The binder covers a patch on an antibiotic biosynthesis monooxygenase from Actinomycetes, made up of one face of a helix, the loop that follows it and the edge of a strand. The binder is a nanobody, numbered sequentially along its chain rather than by an antibody scheme.

Target sequence: MIVRMWEATIAPGRYDEAVEWVRRDLVKRALFTAGCMAAEILVHEGSPASVVLLTRWDVAPVFAEGPPDGMFVRARAQHLQTLRPDIA

Starting nanobody: QVQLVESGGGLVQAGGSLRLSCAASGLTGGIPLSGWFRQAPGKEREFVAAIWRNGITDYADSVKGRFTISRDNSKNTQYLQMNSLKPEDTAVYYCAAVERRRGDGPSTSTYWGQGTQVTVSS

A model of the two together, with the target as the first chain:
């Protein structure tokens, strides 16, 4: 189980537009990519605002978020492995 | 088990119309997103159309104004109305549905049909 964490800082004044793009375009493309098993969007409505897309995969995907120019100040992706806490 | 079954493909002359159907069975959760893809010989599978549960639709540029996607939630069935067909629309058309899994948070499963051939002759 691989989690891809895509994190982006939203450009000033573009919060609604950026969240809509993530909810429609990005999530759509992720869910139609082979091996994708979940999508979850997290947001922070601060200054600066940010968005995180967590997707779950069988194996690390070949996937590019491809954000529109100028919509985000920065973005990064990383692949994480899930660890369960040890409960005694 | 989940099955998606496409129907409505066939041979049609350029300028003609076809209506594809995709019936889903065995689903236990809702379907927030569904759509159609196509694959011509020697080409990669390409996006055609998608419809969200709230009724919002997206189309590839090559089919805008000619194709219409719709869904009937009571029957777990989606449709692709294809008008003004061109020879370049010739492909195997695949339906896809994204099921939201119950009791597993944000988990989804994406299912694909076996495909239906659409052939548009000049």
């Amino acid at each position: 189980m691989i989690v891809r964490m895509w994190e982006a800082t939203i450009a000033p004044g573009r919060y609604d537009e950026a969240v809509e793009w993530v909810r429609r375009d990005l999530v759509k493309r992720a869910l139609f990519t082979a091996g994708c098993m979940a999508a979850e969007i997290l947001v922070h409505e601060g200054s600066p605002a940010s968005v995180v897309l967590l997707t779950r995969w069988d194996v690390a995907p070949v996937f590019a978020e491809g954000p529109p120019d100028g919509m985000f100040v920065r973005a990064r992706a990383q692949h994480l492995q899930t660890l369960r806490p040890d409960i005694a | 088990q989940v099955q998606l079954v496409e129907s409505g493909g066939g041979l049609v002359q350029a300028g003609g119309s076809l209506r594809l159907s995709c019936a889903a069975s065995g689903l236990t959760g809702g379907i927030p997103l569904s759509g159609w893809f196509r694959q011509a010989p020697g080409k990669e599978r390409e996006f055609v159309a998608a419809i969200w549960r709230n009724g919002i639709t997206d189309y590839a540029d090559s089919v805008k104004g000619r194709f219409t996607i719709s869904r009937d939630n009571s029957k777990n069935t989606q449709y692709l109305q294809m008008n003004s067909l061109k020879p370049e629309d010739t492909a195997v058309y695949y339906c896809a549905a994204v099921e939201r899994r119950r009791g597993d948070g944000p988990s989804t499963s994406t299912y694909w049909g076996q495909g239906t051939q659409v052939t548009v002759s000049s």

Every structure and outcome here comes from a computer model, and none is measured in an assay. Each step mutates the parent sequence, meaning the best nanobody so far, and is judged against it.

Problem: What happens with P32→I/I56→P, in CDR1 and CDR2?

Solution: Predicted affinity increases, and both mutations enter the parent sequence. Binder position 32 has no stable contact before or after, while P56 rests against target R24 as isoleucine did. Binder P106 gains contact with target A38. Moving a proline may reshape the loops, but neither mutation can be credited alone.

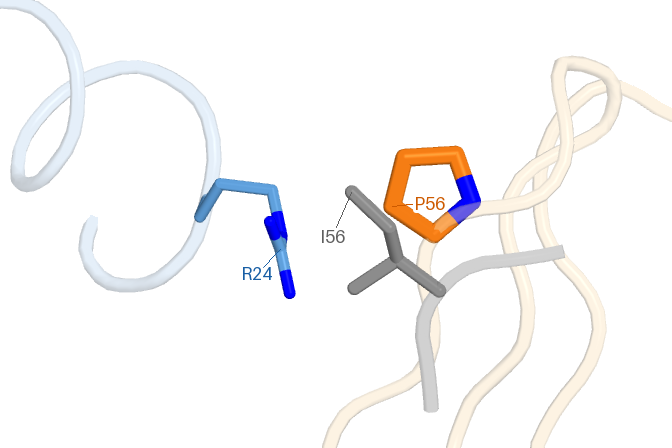
I56→P beside target R24, with the old side chain gray, the new one orange and target residues blue. Throughout, dashed lines are the polar contacts of just the one model drawn; the text follows the consensus of the predictions, so the two can differ.

Problem: How does the nanobody respond to T108→S/T110→I in CDR3?

Solution: It ranks far worse, and the model cannot place it reliably. In the parent sequence, T108 touches target L31 and pairs backbone to backbone with target M37, while T110 hydrogen-bonds to the L31 backbone. Isoleucine lacks the hydroxyl and adds bulk, and serine drops a methyl group; either could contribute.

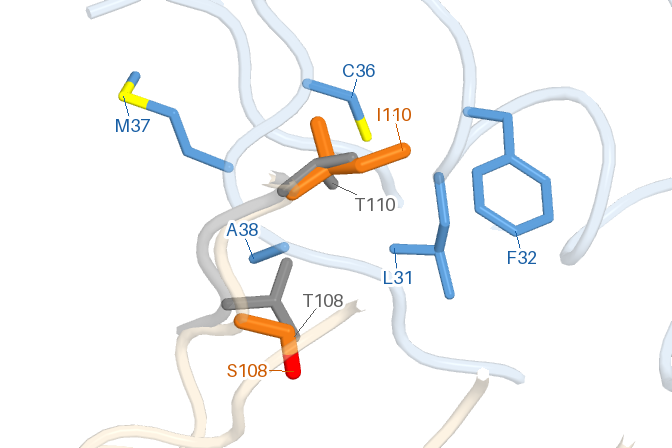
T108→S/T110→I laid onto the earlier pose, with target L31, F32, C36, M37 and A38.

Problem: What does T110→S do by itself?

Solution: It is predicted to boost binding and joins the parent sequence. The hydrogen bond to target L31 gives way to packing against target F32. Binder W52 now reaches L31, although binder P106 and W112 lose touch with target A38 and F32, respectively. The smaller side chain probably lets the helix settle more snugly.

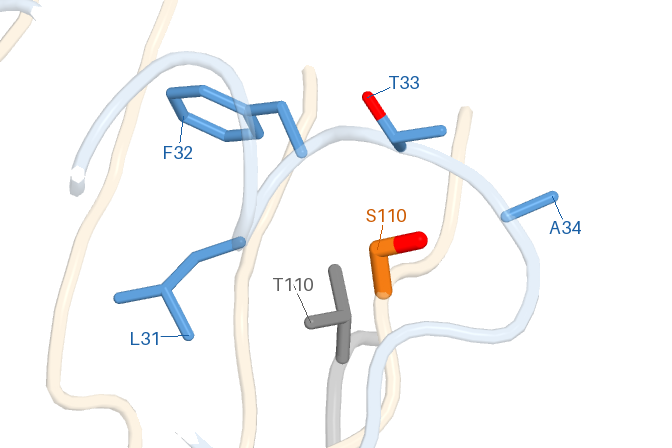
T110→S with target L31, F32, T33 and A34.

Problem: What follows from D58→F/T108→S, in CDR2 and CDR3?

Solution: Predicted affinity decreases sharply, with no dependable binding mode. Binder D58 forms salt bridges with target R24 and K28, which phenylalanine cannot do. Binder T108, by now also hydrogen-bonded to the backbone of target C36, changes too, so the lost charge is a likely but unproven cause.

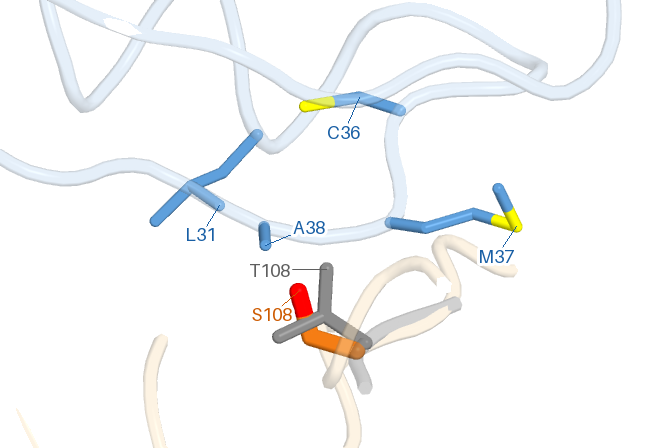
T108→S laid onto the earlier pose, with target L31, C36, M37 and A38.

Problem: Does G30→T in CDR1 make a difference?

Solution: The ranking is essentially unchanged, and the parent sequence stays. Neither residue keeps a contact with the target, which may explain the tolerance. Binder W52 slips away from target V27 at no evident cost.

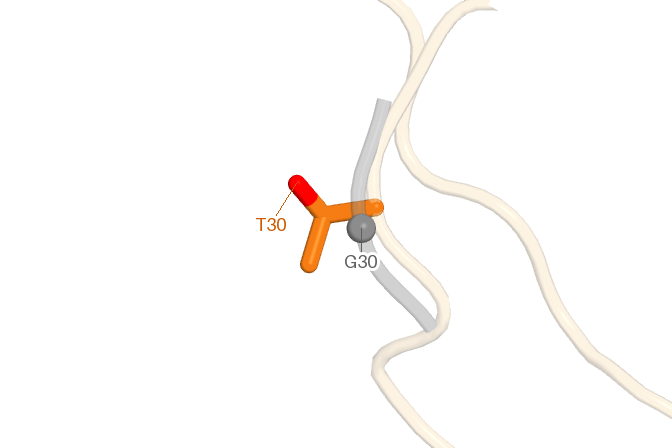
G30→T, with no target residue near enough to be drawn.

Problem: How does T57→Q/D58→N in CDR2 fare?

Solution: This variant is predicted to bind much more weakly. The backbone hydrogen bond from binder T57 to target R24 disappears, and N58 only grazes target R24 and K28. Asparagine is nearly the shape of aspartate but neutral, suggesting that charge matters here, though T57→Q may share the blame.

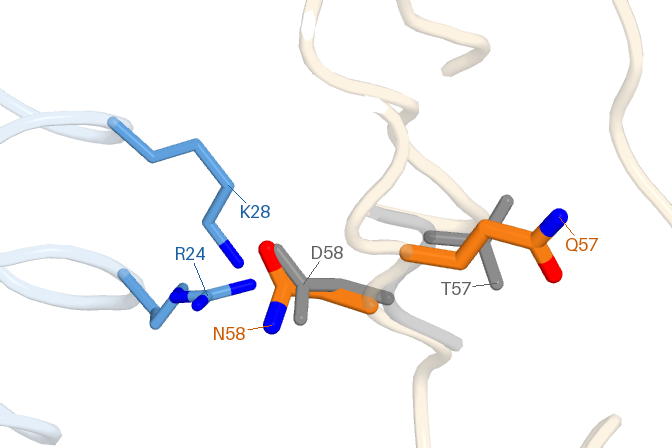
T57→Q/D58→N with target R24 and K28.

Problem: What is the effect of L33→V/D58→S, in CDR1 and CDR2?

Solution: The pair is expected to reduce affinity greatly, and no trustworthy complex emerges. Binder L33 normally lies against target K28, L31 and F32. Valine has a shorter reach and serine cannot replace the salt bridges of binder D58, so both hydrophobic and charged contacts may suffer.

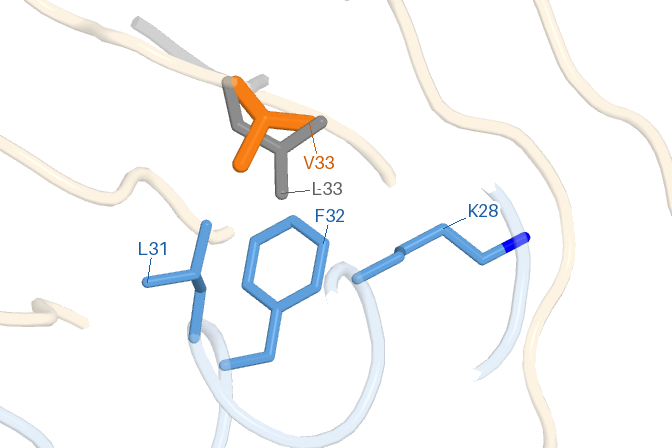
L33→V laid onto the earlier pose, with target K28, L31 and F32.

Problem: Where does W52→F/T108→S, in CDR2 and CDR3, leave the design?

Solution: It ranks worse. Binder W52 spans target R24, V27, K28 and L31, whereas the smaller phenylalanine covers only R24 and K28. Binder S108 keeps the backbone pairing with target M37 and adds a hydrogen bond to that backbone, but lets go of target L31 and C36. A new contact between binder A50 and target K28 apparently does not compensate. Both mutations uncover L31, a plausible source of the decline.

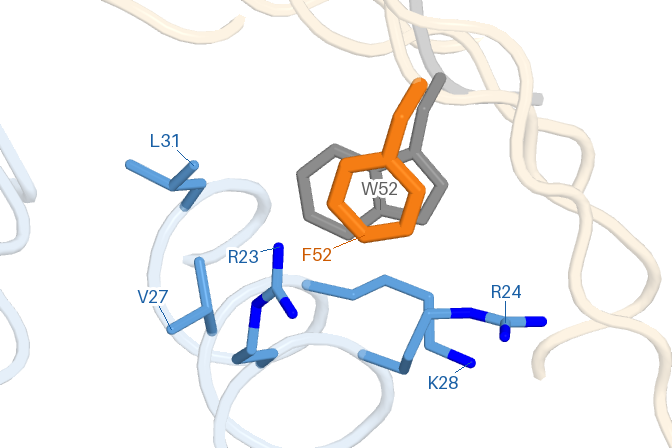
W52→F with target R23, R24, V27, K28 and L31.

Problem: What comes of D58→Y/A97→R, in CDR2 and CDR3?

Solution: Predicted affinity falls steeply, and the binder's placement becomes uncertain. Tyrosine removes the negative charge facing target R24 and K28. Arginine puts a long, charged side chain where binder A97 just brushes target F32. Their effects cannot be separated.

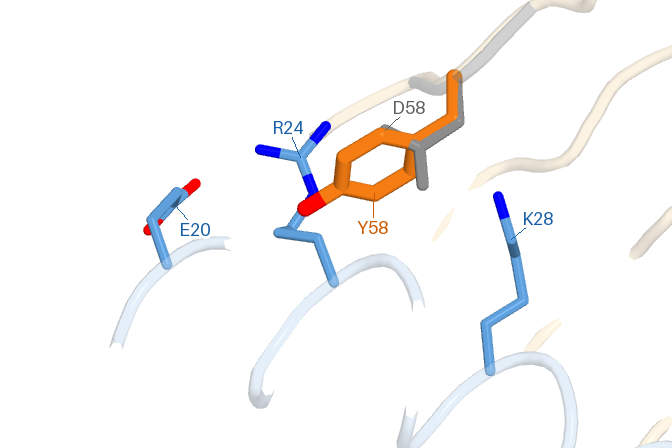
D58→Y laid onto the earlier pose, with target E20, R24 and K28.

Problem: How do I32→M/A96→L, in CDR1 and CDR3, affect the design?

Solution: They are predicted to diminish binding severely, leaving no reliable pose. Binder I32 hardly touches target L31, but binder A96 sits directly against target F32. Leucine may crowd that ring despite being hydrophobic, although the methionine is not tested separately.

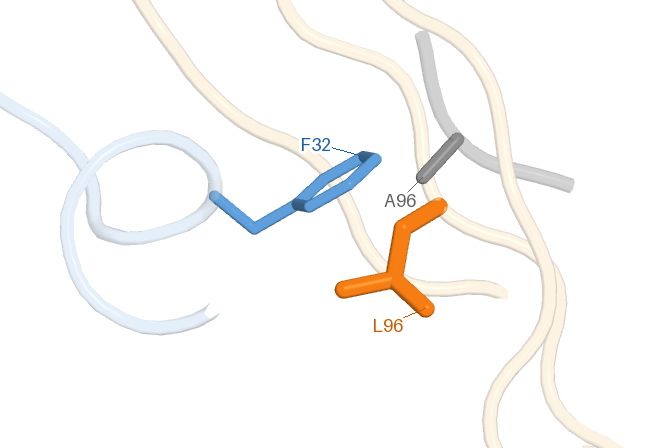
A96→L with target F32.

Problem: And A97→Y/S110→Y, both in CDR3?

Solution: The variant ranks far worse, and the model finds no convincing way to dock it. Binder A97 skims target F32 and binder S110 packs against it. Tyrosines probably demand more room than this part of the interface offers.

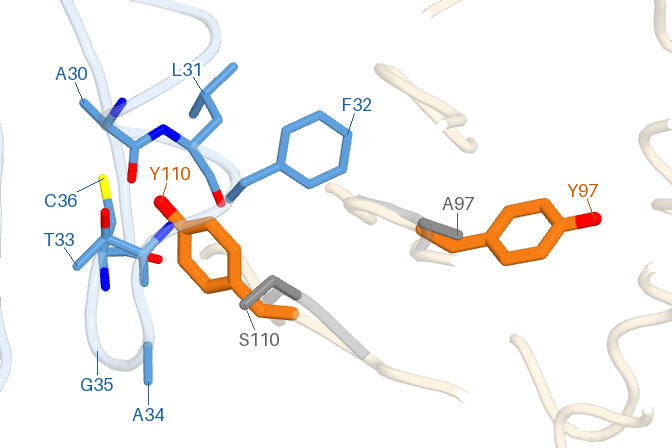
A97→Y/S110→Y laid onto the earlier pose, with target A30, L31, F32, T33, A34, G35 and C36.

Problem: What does L33→I in CDR1 change?

Solution: Predicted affinity decreases. Isoleucine keeps target K28 and F32 but misses L31. Binder W52 also loses target V27 and L31, and binder W112 takes over from S110 against F32. Leucine and isoleucine are the same size, so branching next to the backbone, which valine shares, seems a poorer fit here.

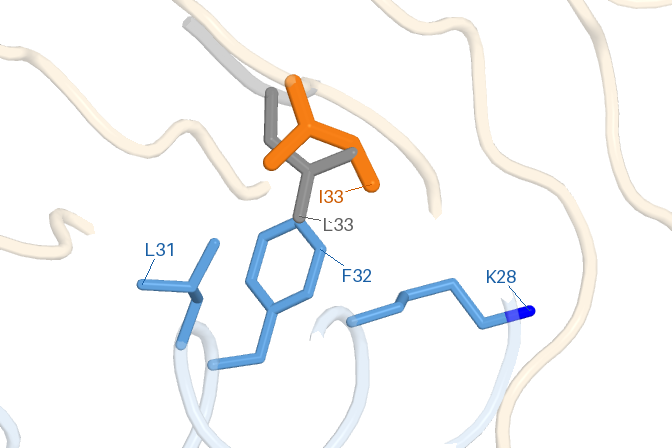
L33→I with target K28, L31 and F32.

Problem: How does I32→V/P56→Y, in CDR1 and CDR2, compare?

Solution: It is predicted to bind more weakly. Binder V32 loses the faint contact with target L31, while Y56 packs against target R24, which the proline now barely reaches. The contacts do not readily explain this result; loop shape may matter more.

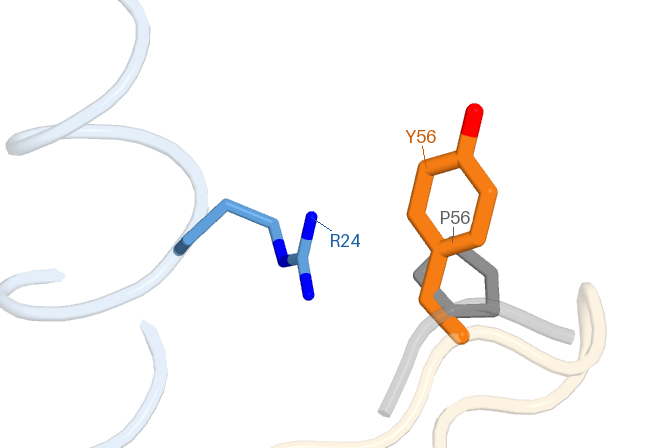
P56→Y with target R24.

Problem: What happens when CDR1 takes G35→D?

Solution: The mutation is expected to reduce affinity drastically, and the model no longer settles on a complex. Binder G35 lies at the fringe of target F32. Aspartate probably forces both bulk and charge into a tight, nonpolar space, so even a faint contact can mark a sensitive position.

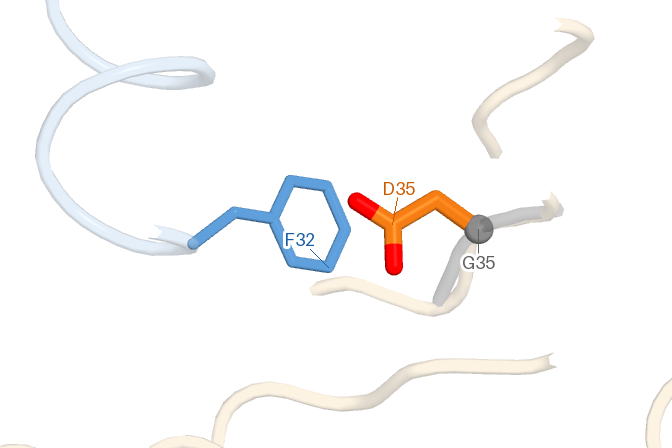
G35→D laid onto the earlier pose, with target F32.

Problem: What is the result of S107→F in CDR3?

Solution: Predicted affinity holds about level, and the mutation is not kept. Serine scarcely meets target M37, whereas phenylalanine lies against target M1 and M37. Binder T108 meanwhile loses target L31, which may cancel the gain.

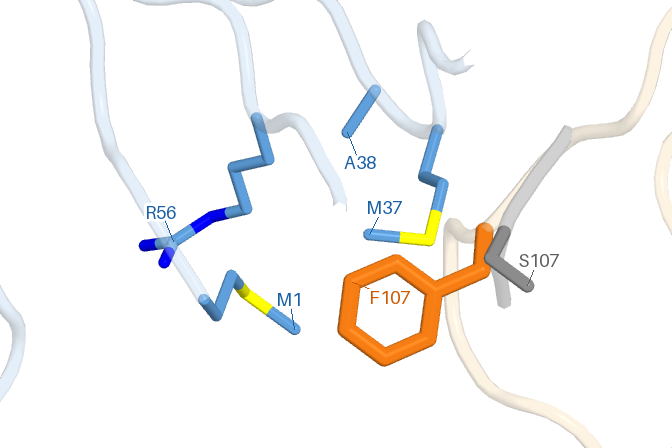
S107→F with target M1, M37, A38 and R56.

Problem: How does the same substitution fare further along CDR3, as S110→F?

Solution: It ranks far worse. The ring keeps contact with target F32 and adds target T33, and binder P106 reaches target E40, so lost contacts are not the explanation. Together with the serine, isoleucine and tyrosine variants, this suggests that bulk at binder position 110 disturbs the fit.

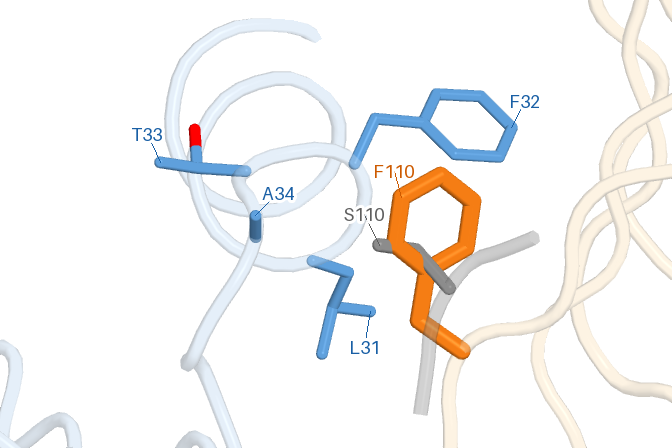
S110→F with target L31, F32, T33 and A34.

Problem: What about G35→D/T57→Y, in CDR1 and CDR2?

Solution: Predicted binding is far weaker, with no credible pose. Binder G35 borders target F32, and the backbone of binder T57 hydrogen-bonds to target R24. G35→D has a similar effect alone, so the step says little about the tyrosine.

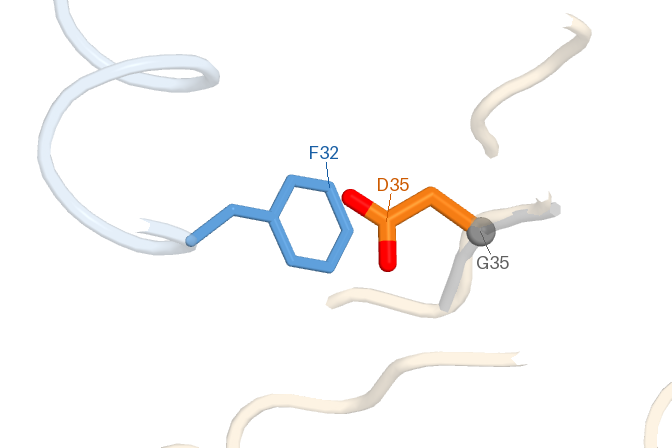
G35→D laid onto the earlier pose, with target F32.

Problem: What does P106→G/S107→R in CDR3 bring?

Solution: The pair is expected to enhance affinity and is carried forward. Binder G106, like the proline, only brushes target M37, but R107 packs against it more fully than serine does. Glycine may free the loop to lay arginine's long stem on the methionine. Phenylalanine also reaches M37 without a predicted gain, so that contact alone may not suffice, and neither mutation is isolated.

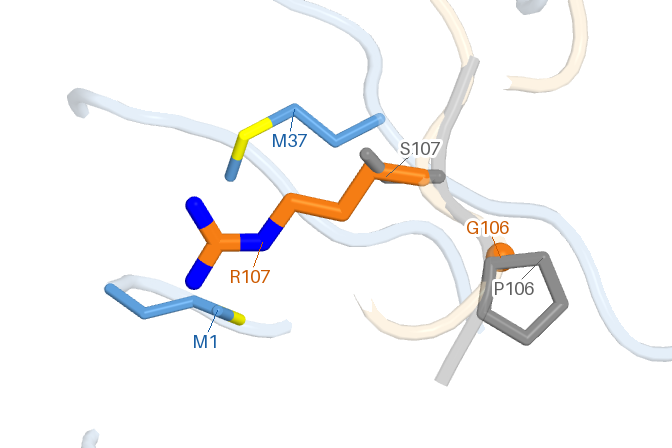
P106→G/S107→R with target M1 and M37.

The best design overall carries P32→I/I56→P/P106→G/S107→R/T110→S. It ranks far better than the starting nanobody, and its modelled interface is moderately confident.

Final nanobody: QVQLVESGGGLVQAGGSLRLSCAASGLTGGIILSGWFRQAPGKEREFVAAIWRNGPTDYADSVKGRFTISRDNSKNTQYLQMNSLKPEDTAVYYCAAVERRRGDGGRTSSYWGQGTQVTVSS

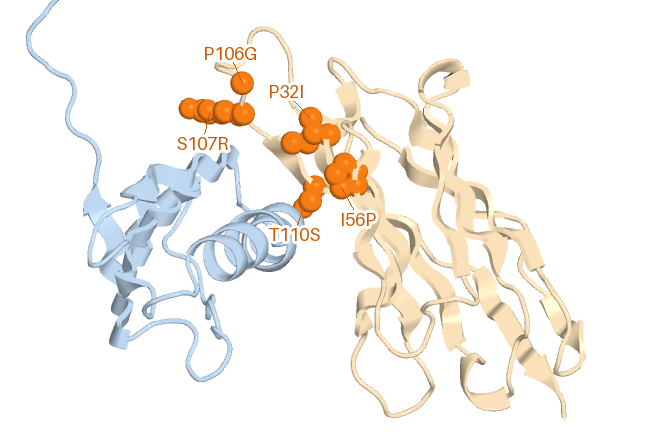
The whole final complex, with the target pale blue, the binder pale orange and side chains that differ from the start as orange spheres.

The predictions favor a close-fitting, mostly hydrophobic cradle for target L31 and F32, formed by binder L33, F37, A96 and V98. Leucine is preferred to isoleucine at binder position 33, glycine to aspartate at 35, and serine to threonine or phenylalanine at 110. Small residues at binder positions 96 and 97 also look prudent, though these change only alongside other mutations.

Along the helix, they favor the broad ring of binder W52 across target R24, V27, K28 and L31, and the negative charge of binder D58 facing R24 and K28. Binder F47 and the T57 backbone support this region. Both preferences rest on paired mutations, but every variant lacking D58 ranks far worse.

At the strand edge, the favored design pairs binder T108 with the backbone of target M37, using threonine's hydroxyl and methyl to suit nearby C36 and L31, while binder position 107 has room for a large side chain. The changes to avoid, by these predictions, are adding bulk or charge around target F32, thinning the cover over L31, and removing the acid opposite R24 and K28.